Designing a nanobody against a Bacillota Se/S carrier-like domain

The site on this putative Se/S carrier protein-like domain-containing protein from Bacillota poses a mixed chemical problem. A helix lies beside an exposed strand, and their tyrosines and leucines sit among charges of both signs. A binder has to cover the nonpolar surface and pair with the strand's backbone without stranding those charges. All structures and binding effects described here are computed, not measured.

Target sequence: MKYNYITFKSVSFAMKAESILKKKGMDYKTIPVPRSISSDCGISIRFKKEDYKEIEFLLKGVYEKIYLDLEIK

Starting nanobody: QVQLQESGGGLVQAGGSLRLSCAASERLSKFKAMGWFRQGPGKEREFAAAIILDLDITYYADSVKGRFTISRDNDKNTVYLQMNSLKPDDTAVYYCAANRVFILSPSGWDPPGLYWGQGTQVTVSS

This is the structural model for those sequences.
């Protein structure tokens, strides 16, 4: 199964990202970082591939990395 | 086994143009992203350009933005790098890369692709 994730340098950045996406009415899910991803913050945001361009724009300076089509095993 | 074969490198005068090609041994639809990295004399390998194949979204390093254009031809399983207004600083070995996942960081495509070509030399004379 393939999913799209956003990771953050800290919980503070993750909370800021969620606030931005919630305010914009974006469809997302806040979940633990998948085991295959190494991140300083254990919180990630999962999102729909169709929304990638808008989410990347909204979260410039907030995200650490964005993963597209990451396979979860 | 995935193979990437670059071509189109060579010697060109400053201000000139070259088009690099990267032919893949699989259909492009098998990859999430393809792109180009380069390594100049005495420098670390750096990101130049990438395309997210199913979204048709392109990314460029600041140093090449406006001068380089990445494109693809699905029928030929090939990605291109059109390099215009070339400068001596563009002298490098250019590597094609591909991956089945796309990872974006502030520096661009990161980590580098899972699959790599062997590289093609571009030399820009003054």
């Amino acid at each position: 199964m393939k999913y799209n994730y956003i990771t953050f340098k800290s919980v503070s950045f993750a909370m800021k990202a969620e606030s931005i996406l919630k305010k914009k009415g974006m469809d997302y899910k806040t979940i633990p970082v998948p085991r295959s991803i190494s991140s300083d913050c254990g919180i990630s945001i999962r999102f729909k591939k169709e929304d990638y361009k808008e989410i990347e724009f909204l979260l410039k300076g907030v995200y650490e990395k964005i993963y597209l089509d990451l396979e979860i095993k | 086994q995935v193979q990437l074969q670059e071509s189109g490198g060579g010697l060109v005068q400053a201000g000139g143009s070259l088009r690099l090609s990267c032919a893949a041994s699989e259909r492009l639809s098998k990859f999430k992203a393809m792109g180009w990295f380069r390594q100049g004399p005495g420098k670390e390998r750096e990101f130049a350009a990438a395309i997210i194949l199913d979204l048709d979204i392109t990314y460029y390093a600041d140093s090449v933005k406006g001068r380089f254009t990445i494109s693809r031809d699905n029928d030929k399983n090939t990605v291109y790098l059109q390099m215009n207004s070339l400068k001596p600083d563009d002298t490098a070995v250019y590597y094609c890369a591909a991956n089945r996942v796309f990872i974006l960081s502030p520096s661009g495509w990161d980590p580098p692709g899972l699959y790599w070509g062997q590289g093609t030399q571009v030399t820009v004379s003054s």

Numbering runs sequentially along each chain. At the start, the binder's CDR2 loop covers target Lys49 and Tyr52 on the helix, CDR3 follows the target strand from Lys65 to Leu70, and CDR1 reaches target Asp69. Every change below is made in the binder, on the current lead.

The first step combines D54E, I57V, Y59F and L104T, and is predicted to give much looser binding. The model cannot place this variant reliably. In CDR2, it lengthens the acid paired with target Lys49, trims a contact with target Tyr52 and removes the hydroxyl that can hydrogen-bond to that tyrosine. In CDR3, a small polar residue replaces the leucine resting on target Glu56 and Tyr63. No one change can be blamed.

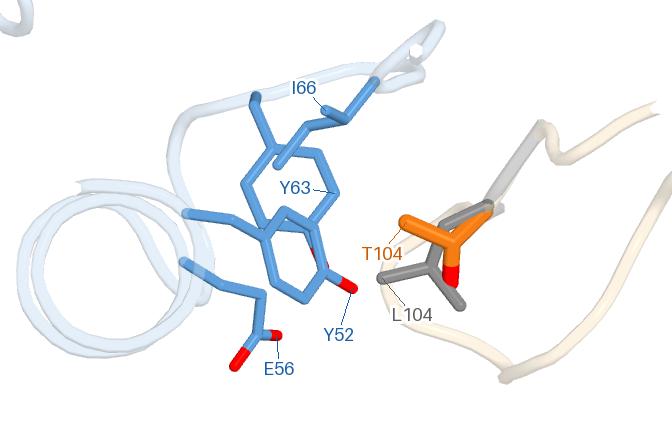
L104T near target Tyr52, Glu56, Tyr63 and Ile66, with the old side chain gray, the new one orange and target residues blue. Here and below, any dashes link polar atoms that lie close in one sampled model; only those that persist from model to model count as bonds in the text.

For K32R, Y59M, V101I and F102Y together, the computed call is strongly unfavorable. The changes reshape the binder's contacts with target Asp69, Tyr52, Leu70 and Leu68, respectively. Most look conservative, but even an added methyl or hydroxyl needs room. With no dependable pose, the cause stays open.

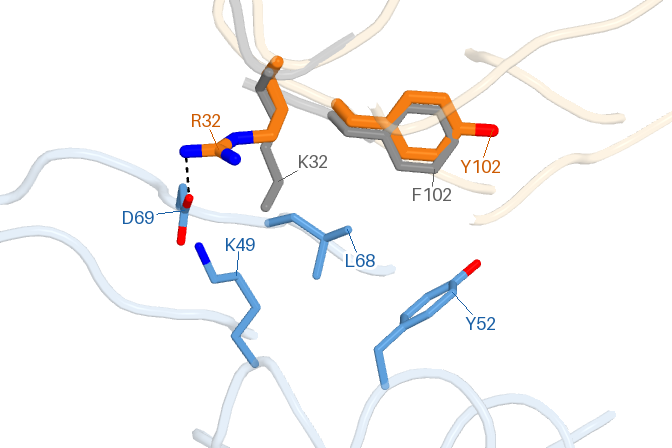
K32R and F102Y with target Lys49, Tyr52, Leu68 and Asp69.

The binder bearing K32A alone falls far below the current lead in predicted binding. Lys32 in CDR1 packs on target Leu68 and Asp69 and forms a salt bridge with the latter, though it also lies near the like charge of target Lys49. Alanine offers neither reach nor charge, and no clear pose emerges. In this background, the lysine appears to help position the binder.

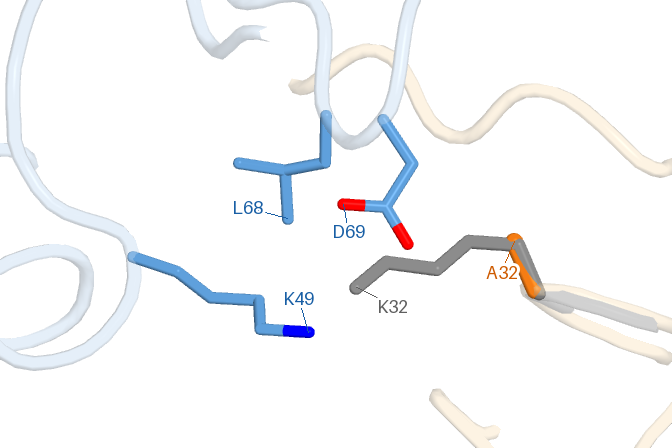
K32A, laid onto the earlier design's pose, with target Lys49, Leu68 and Asp69.

The Y59K change is predicted to hurt binding badly. Binder Tyr59 in CDR2 packs on target Tyr52 and hydrogen-bonds to it, while the lysine variant has no settled placement. The cost could come from adding a long cation near a helix that already carries lysines, so this does not establish that the ring is required.

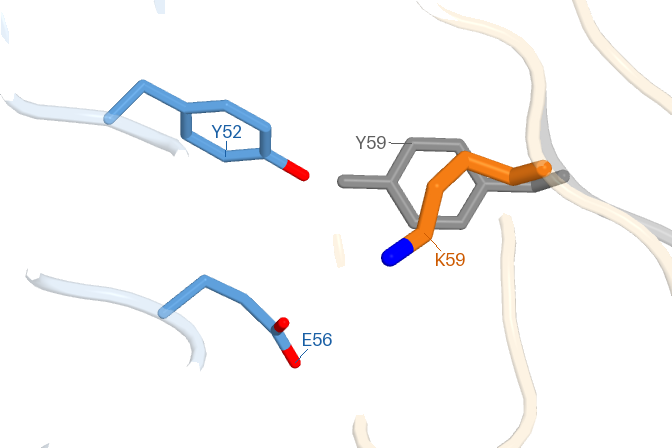
Y59K beside target Tyr52 and Glu56.

Combining I52T, Y59N, F102M and S105T produces much weaker modelled binding, with an uncertain pose. Binder Ile52 spans target Tyr52 and Leu68, and binder Phe102 also covers Leu68. The set makes that shared patch more polar and removes two rings, which may outweigh anything threonine does near target Lys65.

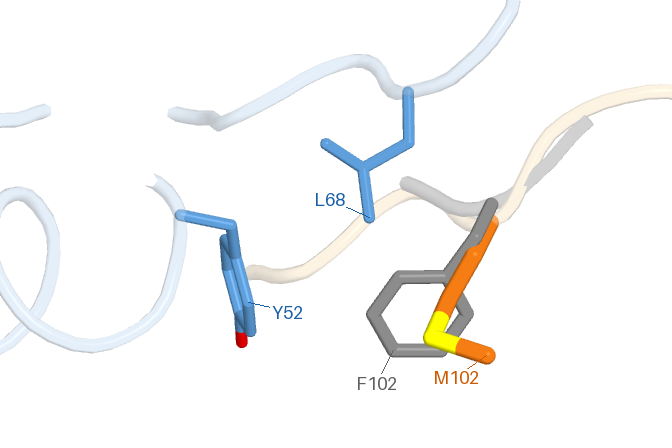
F102M next to target Tyr52 and Leu68.

The predicted verdict on L55V, Y59F, S105L and D110G is strongly unfavorable. Valine shortens the binder's reach toward target Lys49 and Tyr52, and position 59 loses its hydroxyl. Near target Lys65, a bulky leucine replaces serine and the salt-bridging aspartate disappears. No trustworthy complex is available to separate these effects.

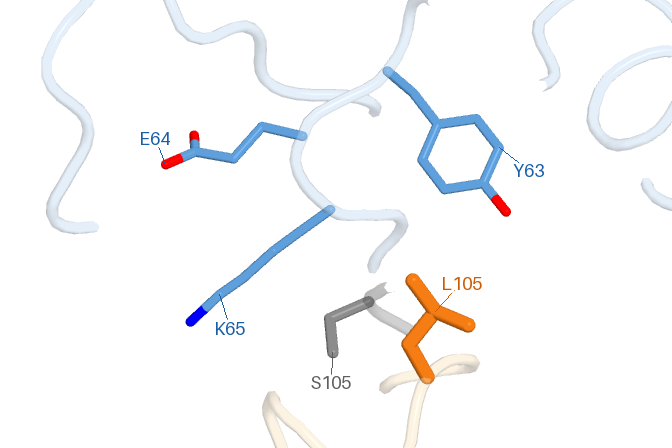
S105L, laid onto the earlier design's pose, with target Tyr63, Glu64 and Lys65.

The binder bearing S107R outperforms the current lead in the prediction and replaces it. Neither serine nor arginine at this CDR3 position touches the target consistently, so the contacts do not explain the gain.

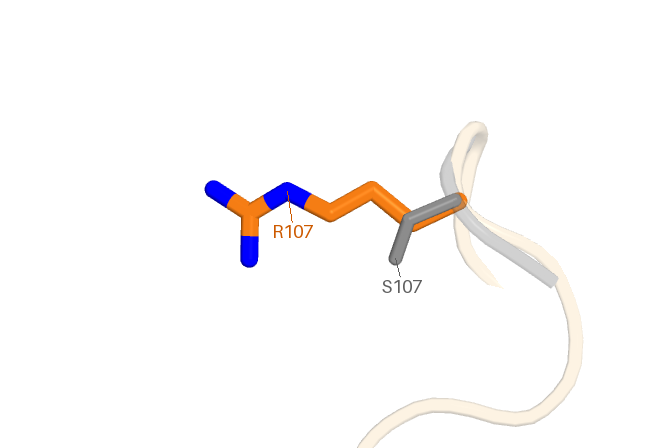
S107R, with no target residue close enough to be drawn.

The P112K change helps predicted binding greatly and is carried forward with Arg107. This CDR3 position also makes no lasting contact before or after. Elsewhere, binder Ile57 gains packing on target Lys53, the salt bridge from binder Asp110 to target Lys65 seen at the start is recovered, and binder Ser105 loses its packing on Lys65. Removing proline's backbone constraint may let the loop settle differently, though that is an inference.

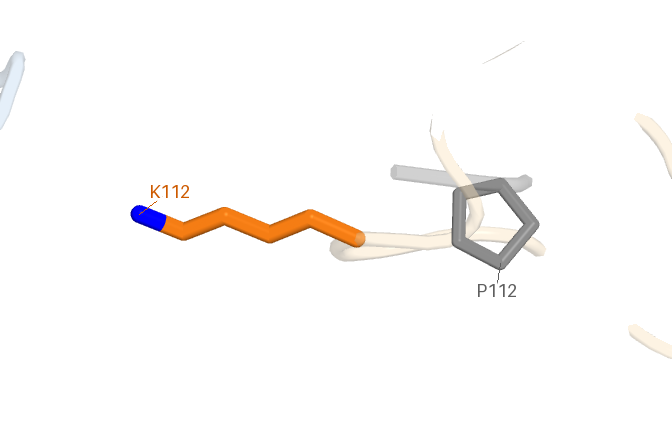
P112K, with the old binder laid onto the new pose and no target residue near enough to draw.

D54S, compared with the current lead, gives far looser predicted binding. Asp54 in CDR2 forms a salt bridge with target Lys49, whereas serine only grazes that lysine. The change also removes a like-charge approach to target Asp69, but the lost bridge seems to matter much more than that relief.

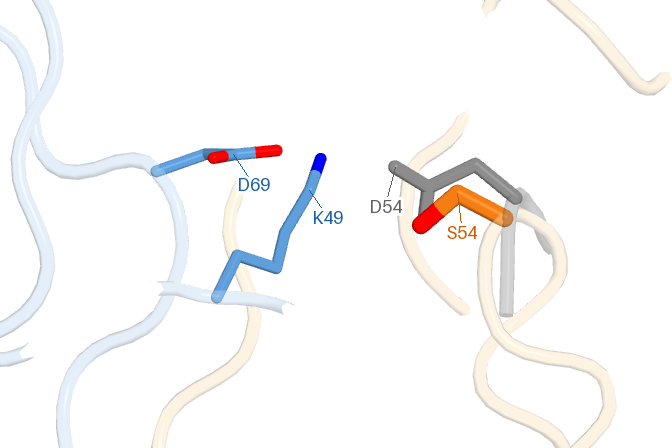
D54S with target Lys49 and Asp69.

For F102I, the computed call is strongly unfavorable. Phe102 in CDR3 packs on target Leu68 and shares a backbone hydrogen bond with it. Isoleucine keeps the backbone groups and the nonpolar character, yet no reliable pose results. A smaller side chain branched close to the backbone probably fits this spot less well than a flat ring.

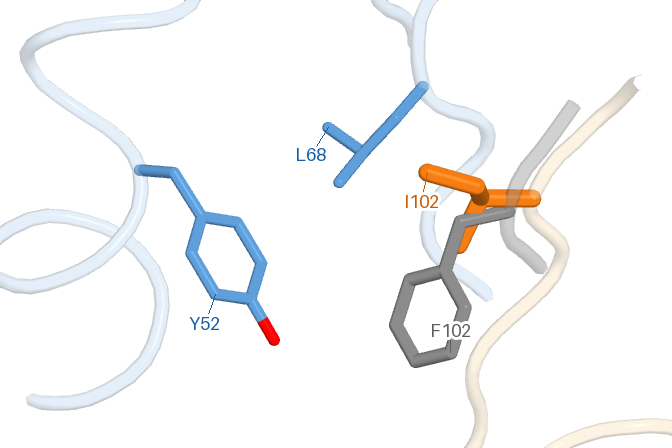
F102I beside target Tyr52 and Leu68.

The binder bearing K32A, now alongside Arg107 and Lys112, again underperforms the current lead by a wide predicted margin. This time there is a pose, but Ala32 rests on target Lys65 and Tyr67, away from the lysine's partners Leu68 and Asp69. That suggests the binder shifts along the strand when this lead loses the salt bridge.

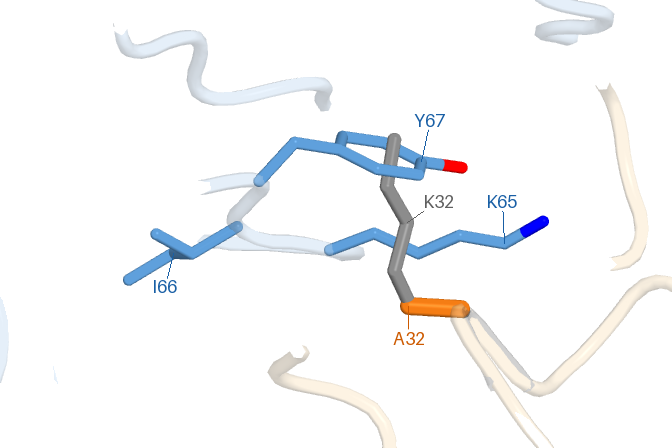
K32A with target Lys65, Ile66 and Tyr67, the old binder laid onto the new pose.

The set K32H, L55K, Y59L and V101F is expected to hurt binding severely. Histidine is a doubtful charge partner for target Asp69, and leucine cannot hydrogen-bond to target Tyr52. Lysine puts a positive charge where binder Leu55 lies against target Lys49, and phenylalanine adds bulk where binder Val101 meets target Asp69 and Leu70. The pose is unresolved, so each is only a suspect.

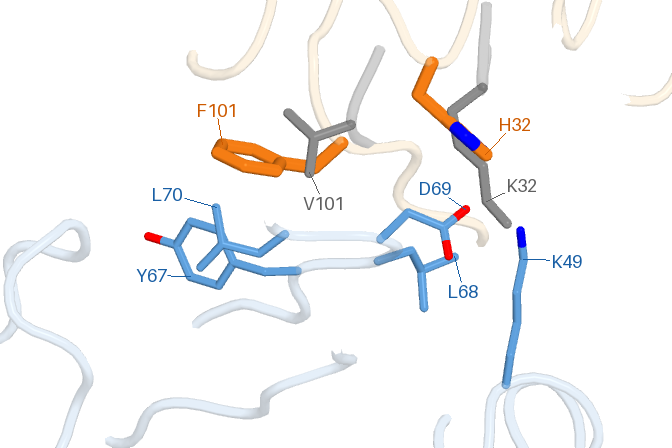
K32H and V101F with target Lys49 and the stretch from Tyr67 to Leu70.

Together, K32A, S105T, P106R and L114A produce tighter predicted binding, and all four enter the current lead. Ala32 gives up the salt bridge but stays against target Asp69. In CDR3, Thr105 packs on target Lys65, which serine only brushed. Arg106 hydrogen-bonds to the backbone of target Gly61 and Tyr63, where proline made only glancing contact nearby. Position 114 has no steady contact either way. Binder Asp54 adds packing on target Lys49, while binder Ile103 and Asp110 lose their contacts with target Lys65.

Since K32A is costly twice on its own, its companions apparently compensate for it. The new CDR3 contacts are a plausible reason, but none of the three is tested alone.

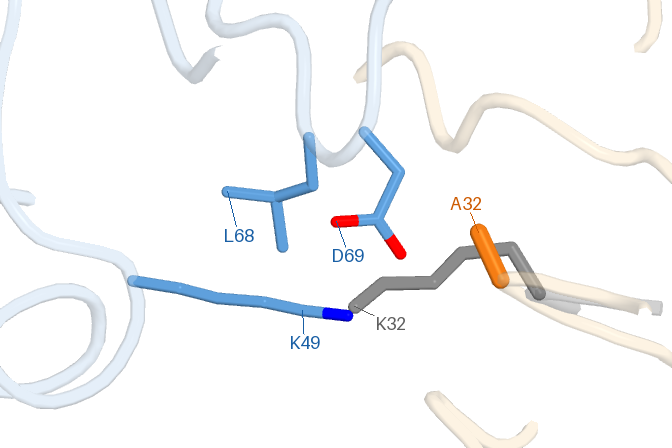
K32A with target Lys49, Leu68 and Asp69.

The predicted call on Y59S is neutral, and the current lead keeps its tyrosine. Serine loses both the packing and the hydrogen bond with target Tyr52, while binder Leu104 picks up contacts with target Tyr52 and Ile66, perhaps making up the difference. The ring is dispensable here. Its contrast with Y59K could reflect either the replacement or the different background.

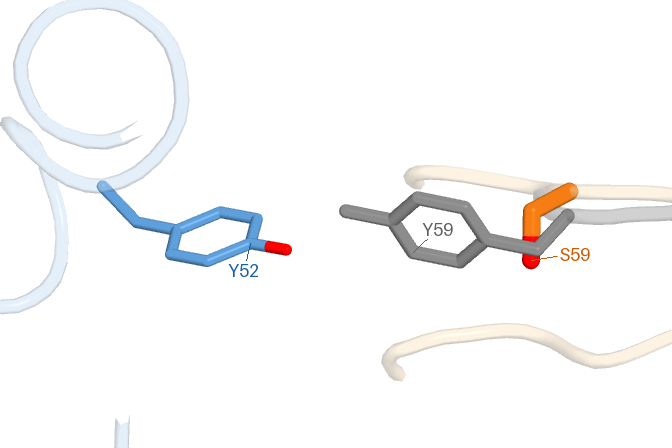
Y59S beside target Tyr52.

The binder bearing I52E, Y59T, F102L and L104K ranks far behind the current lead in modelled binding. Glu52 trades packing on target Tyr52 and Leu68 for a salt bridge to target Lys49, and comes near the like charge of target Asp69. Binder Thr59 and Leu55 no longer hold target Tyr52. Leu102 still packs on target Leu68, and both backbone hydrogen bonds survive, but Lys104 loses the packing on target Glu56 and Tyr63. Binder Ile103 and Asp110 regain target Lys65. The added salt bridges apparently cannot repay so much lost nonpolar contact.

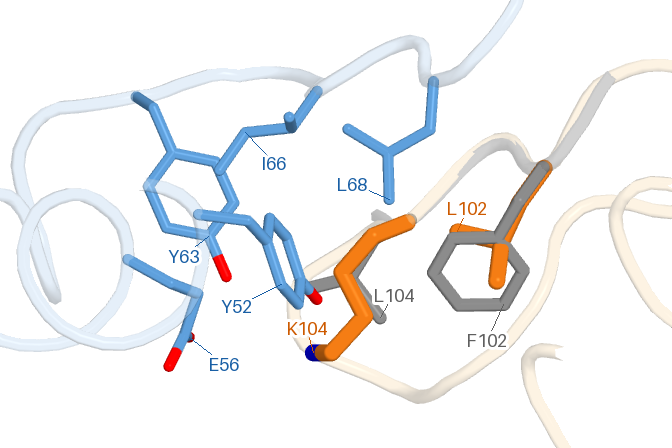
L104K and F102L with target Tyr52, Glu56, Tyr63, Ile66 and Leu68.

The I52L change is neutral for predicted binding and is not kept. Leucine stays on target Tyr52 but lets go of Leu68. Binder Tyr59 also loses its packing on Tyr52, while binder Asp54 is no longer close to target Asp69. This CDR2 position seems to allow some variation in aliphatic shape.

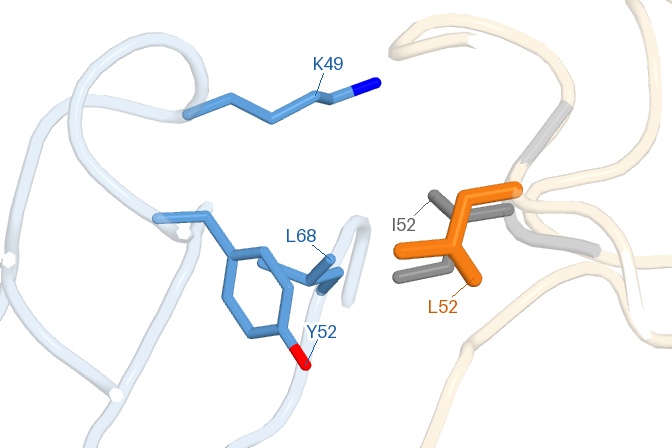
I52L with target Lys49, Tyr52 and Leu68.

L55F, V101L, I103F and L104S together yield much looser predicted binding, with no credible pose. Three changes enlarge side chains that already rest on the target, at Lys49 and Tyr52, at Asp69 and Leu70, and at Tyr67. The fourth removes the leucine covering target Glu56 and Tyr63. Crowding and lost packing are both possible causes.

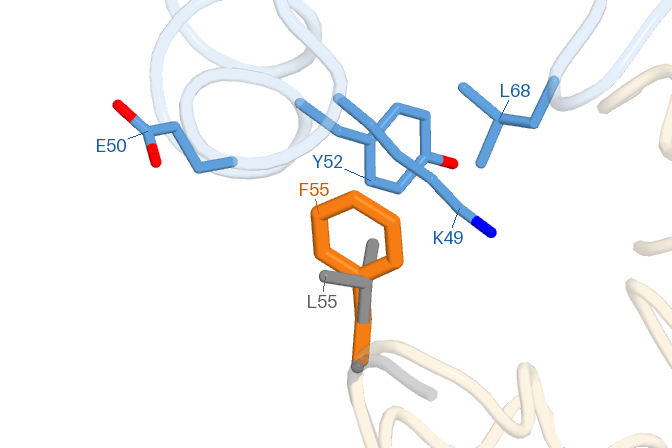
L55F, laid onto the earlier design's pose, with target Lys49, Glu50, Tyr52 and Leu68.

For K30S, I52V, R106A and K112S, the computed call is neutral, so the current lead stands. Ser30 loses a faint CDR1 contact with target Lys2. Val52 leaves target Tyr52 and only skims Leu68, and Ala106 gives up the hydrogen bonds to the target backbone. Position 112 remains out of contact, while binder Ile103 and Asp110 recover target Lys65, possibly offsetting the losses. Neither Arg106 nor Lys112 is therefore indispensable. This fits the idea that P112K helps by removing proline more than by adding charge.

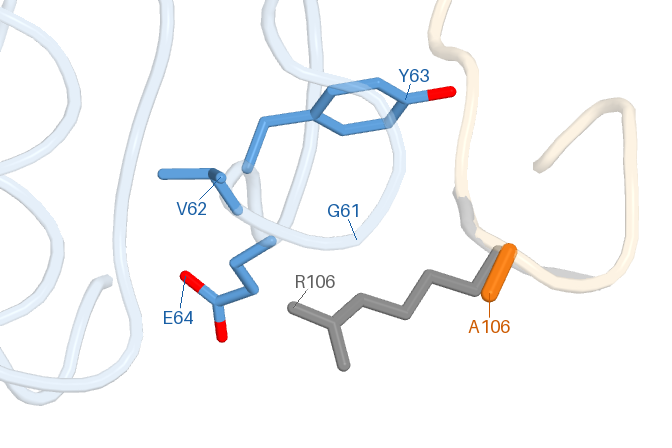
R106A with target Gly61, Val62, Tyr63 and Glu64.

The binder bearing I103F is predicted to underperform the current lead by a large margin. Ile103 in CDR3 packs on target Tyr67, but phenylalanine lands on Leu68. Binder Tyr59, Val101 and Leu104 lose packing on target Tyr52, Asp69 and Glu56, respectively. The larger ring appears to disturb the seating of the whole interface.

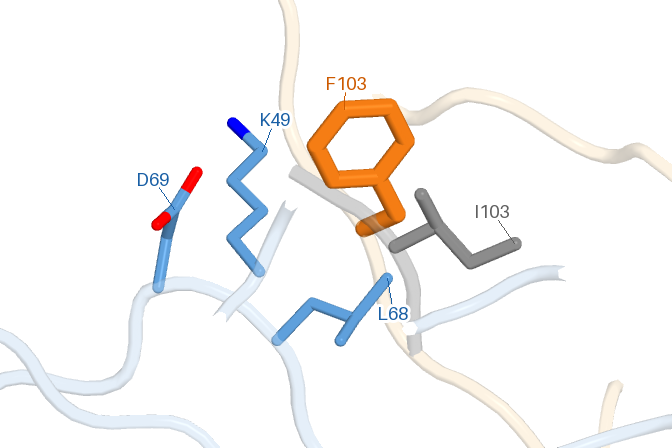
I103F with target Lys49, Leu68 and Asp69, the old binder laid onto the new pose.

The best design overall comes from the thirteenth step and carries K32A, S105T, P106R, S107R, P112K and L114A. Its interface is confidently modelled, and its predicted binding is far better than the starting nanobody's.

Final sequence: QVQLQESGGGLVQAGGSLRLSCAASERLSKFAAMGWFRQGPGKEREFAAAIILDLDITYYADSVKGRFTISRDNDKNTVYLQMNSLKPDDTAVYYCAANRVFILTRRGWDPKGAYWGQGTQVTVSS

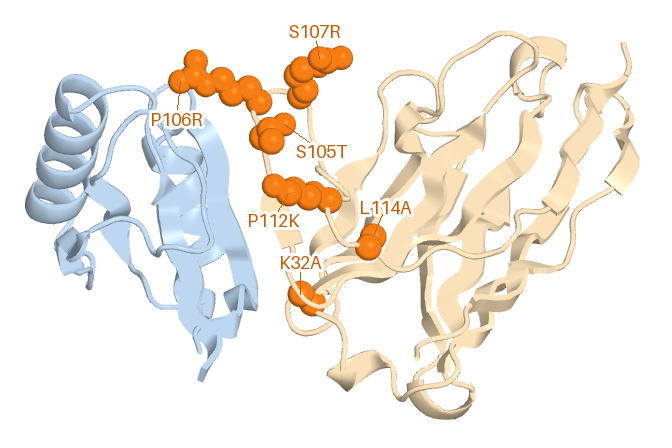
The final complex, with the target pale blue, the binder pale orange and side chains that differ from the start as orange spheres.

The predictions favor a binder whose CDR3 pairs with the target strand, through backbone hydrogen bonds from position 102 to target Leu68 and from 104 to target Ile66. They prefer phenylalanine over isoleucine at 102 and isoleucine over phenylalanine at 103, against target Tyr67. Leucine at 104 is also favored, though its replacements are tested only in groups. On the helix, they favor an acid at binder position 54 for target Lys49 and aliphatic cover for target Tyr52 from positions 52, 55 and 57. Position 52 tolerates leucine, and 59 tolerates serine in the final background.

Around that core, the predictions favor a CDR3 with Thr105 and Arg107 and without the prolines at 106 and 112, although only the changes at 107 and 112 are isolated. They disfavor removing binder Lys32 without accompanying CDR3 changes, placing lysine at 59, and making sets of changes that put charge or extra bulk into the nonpolar contacts.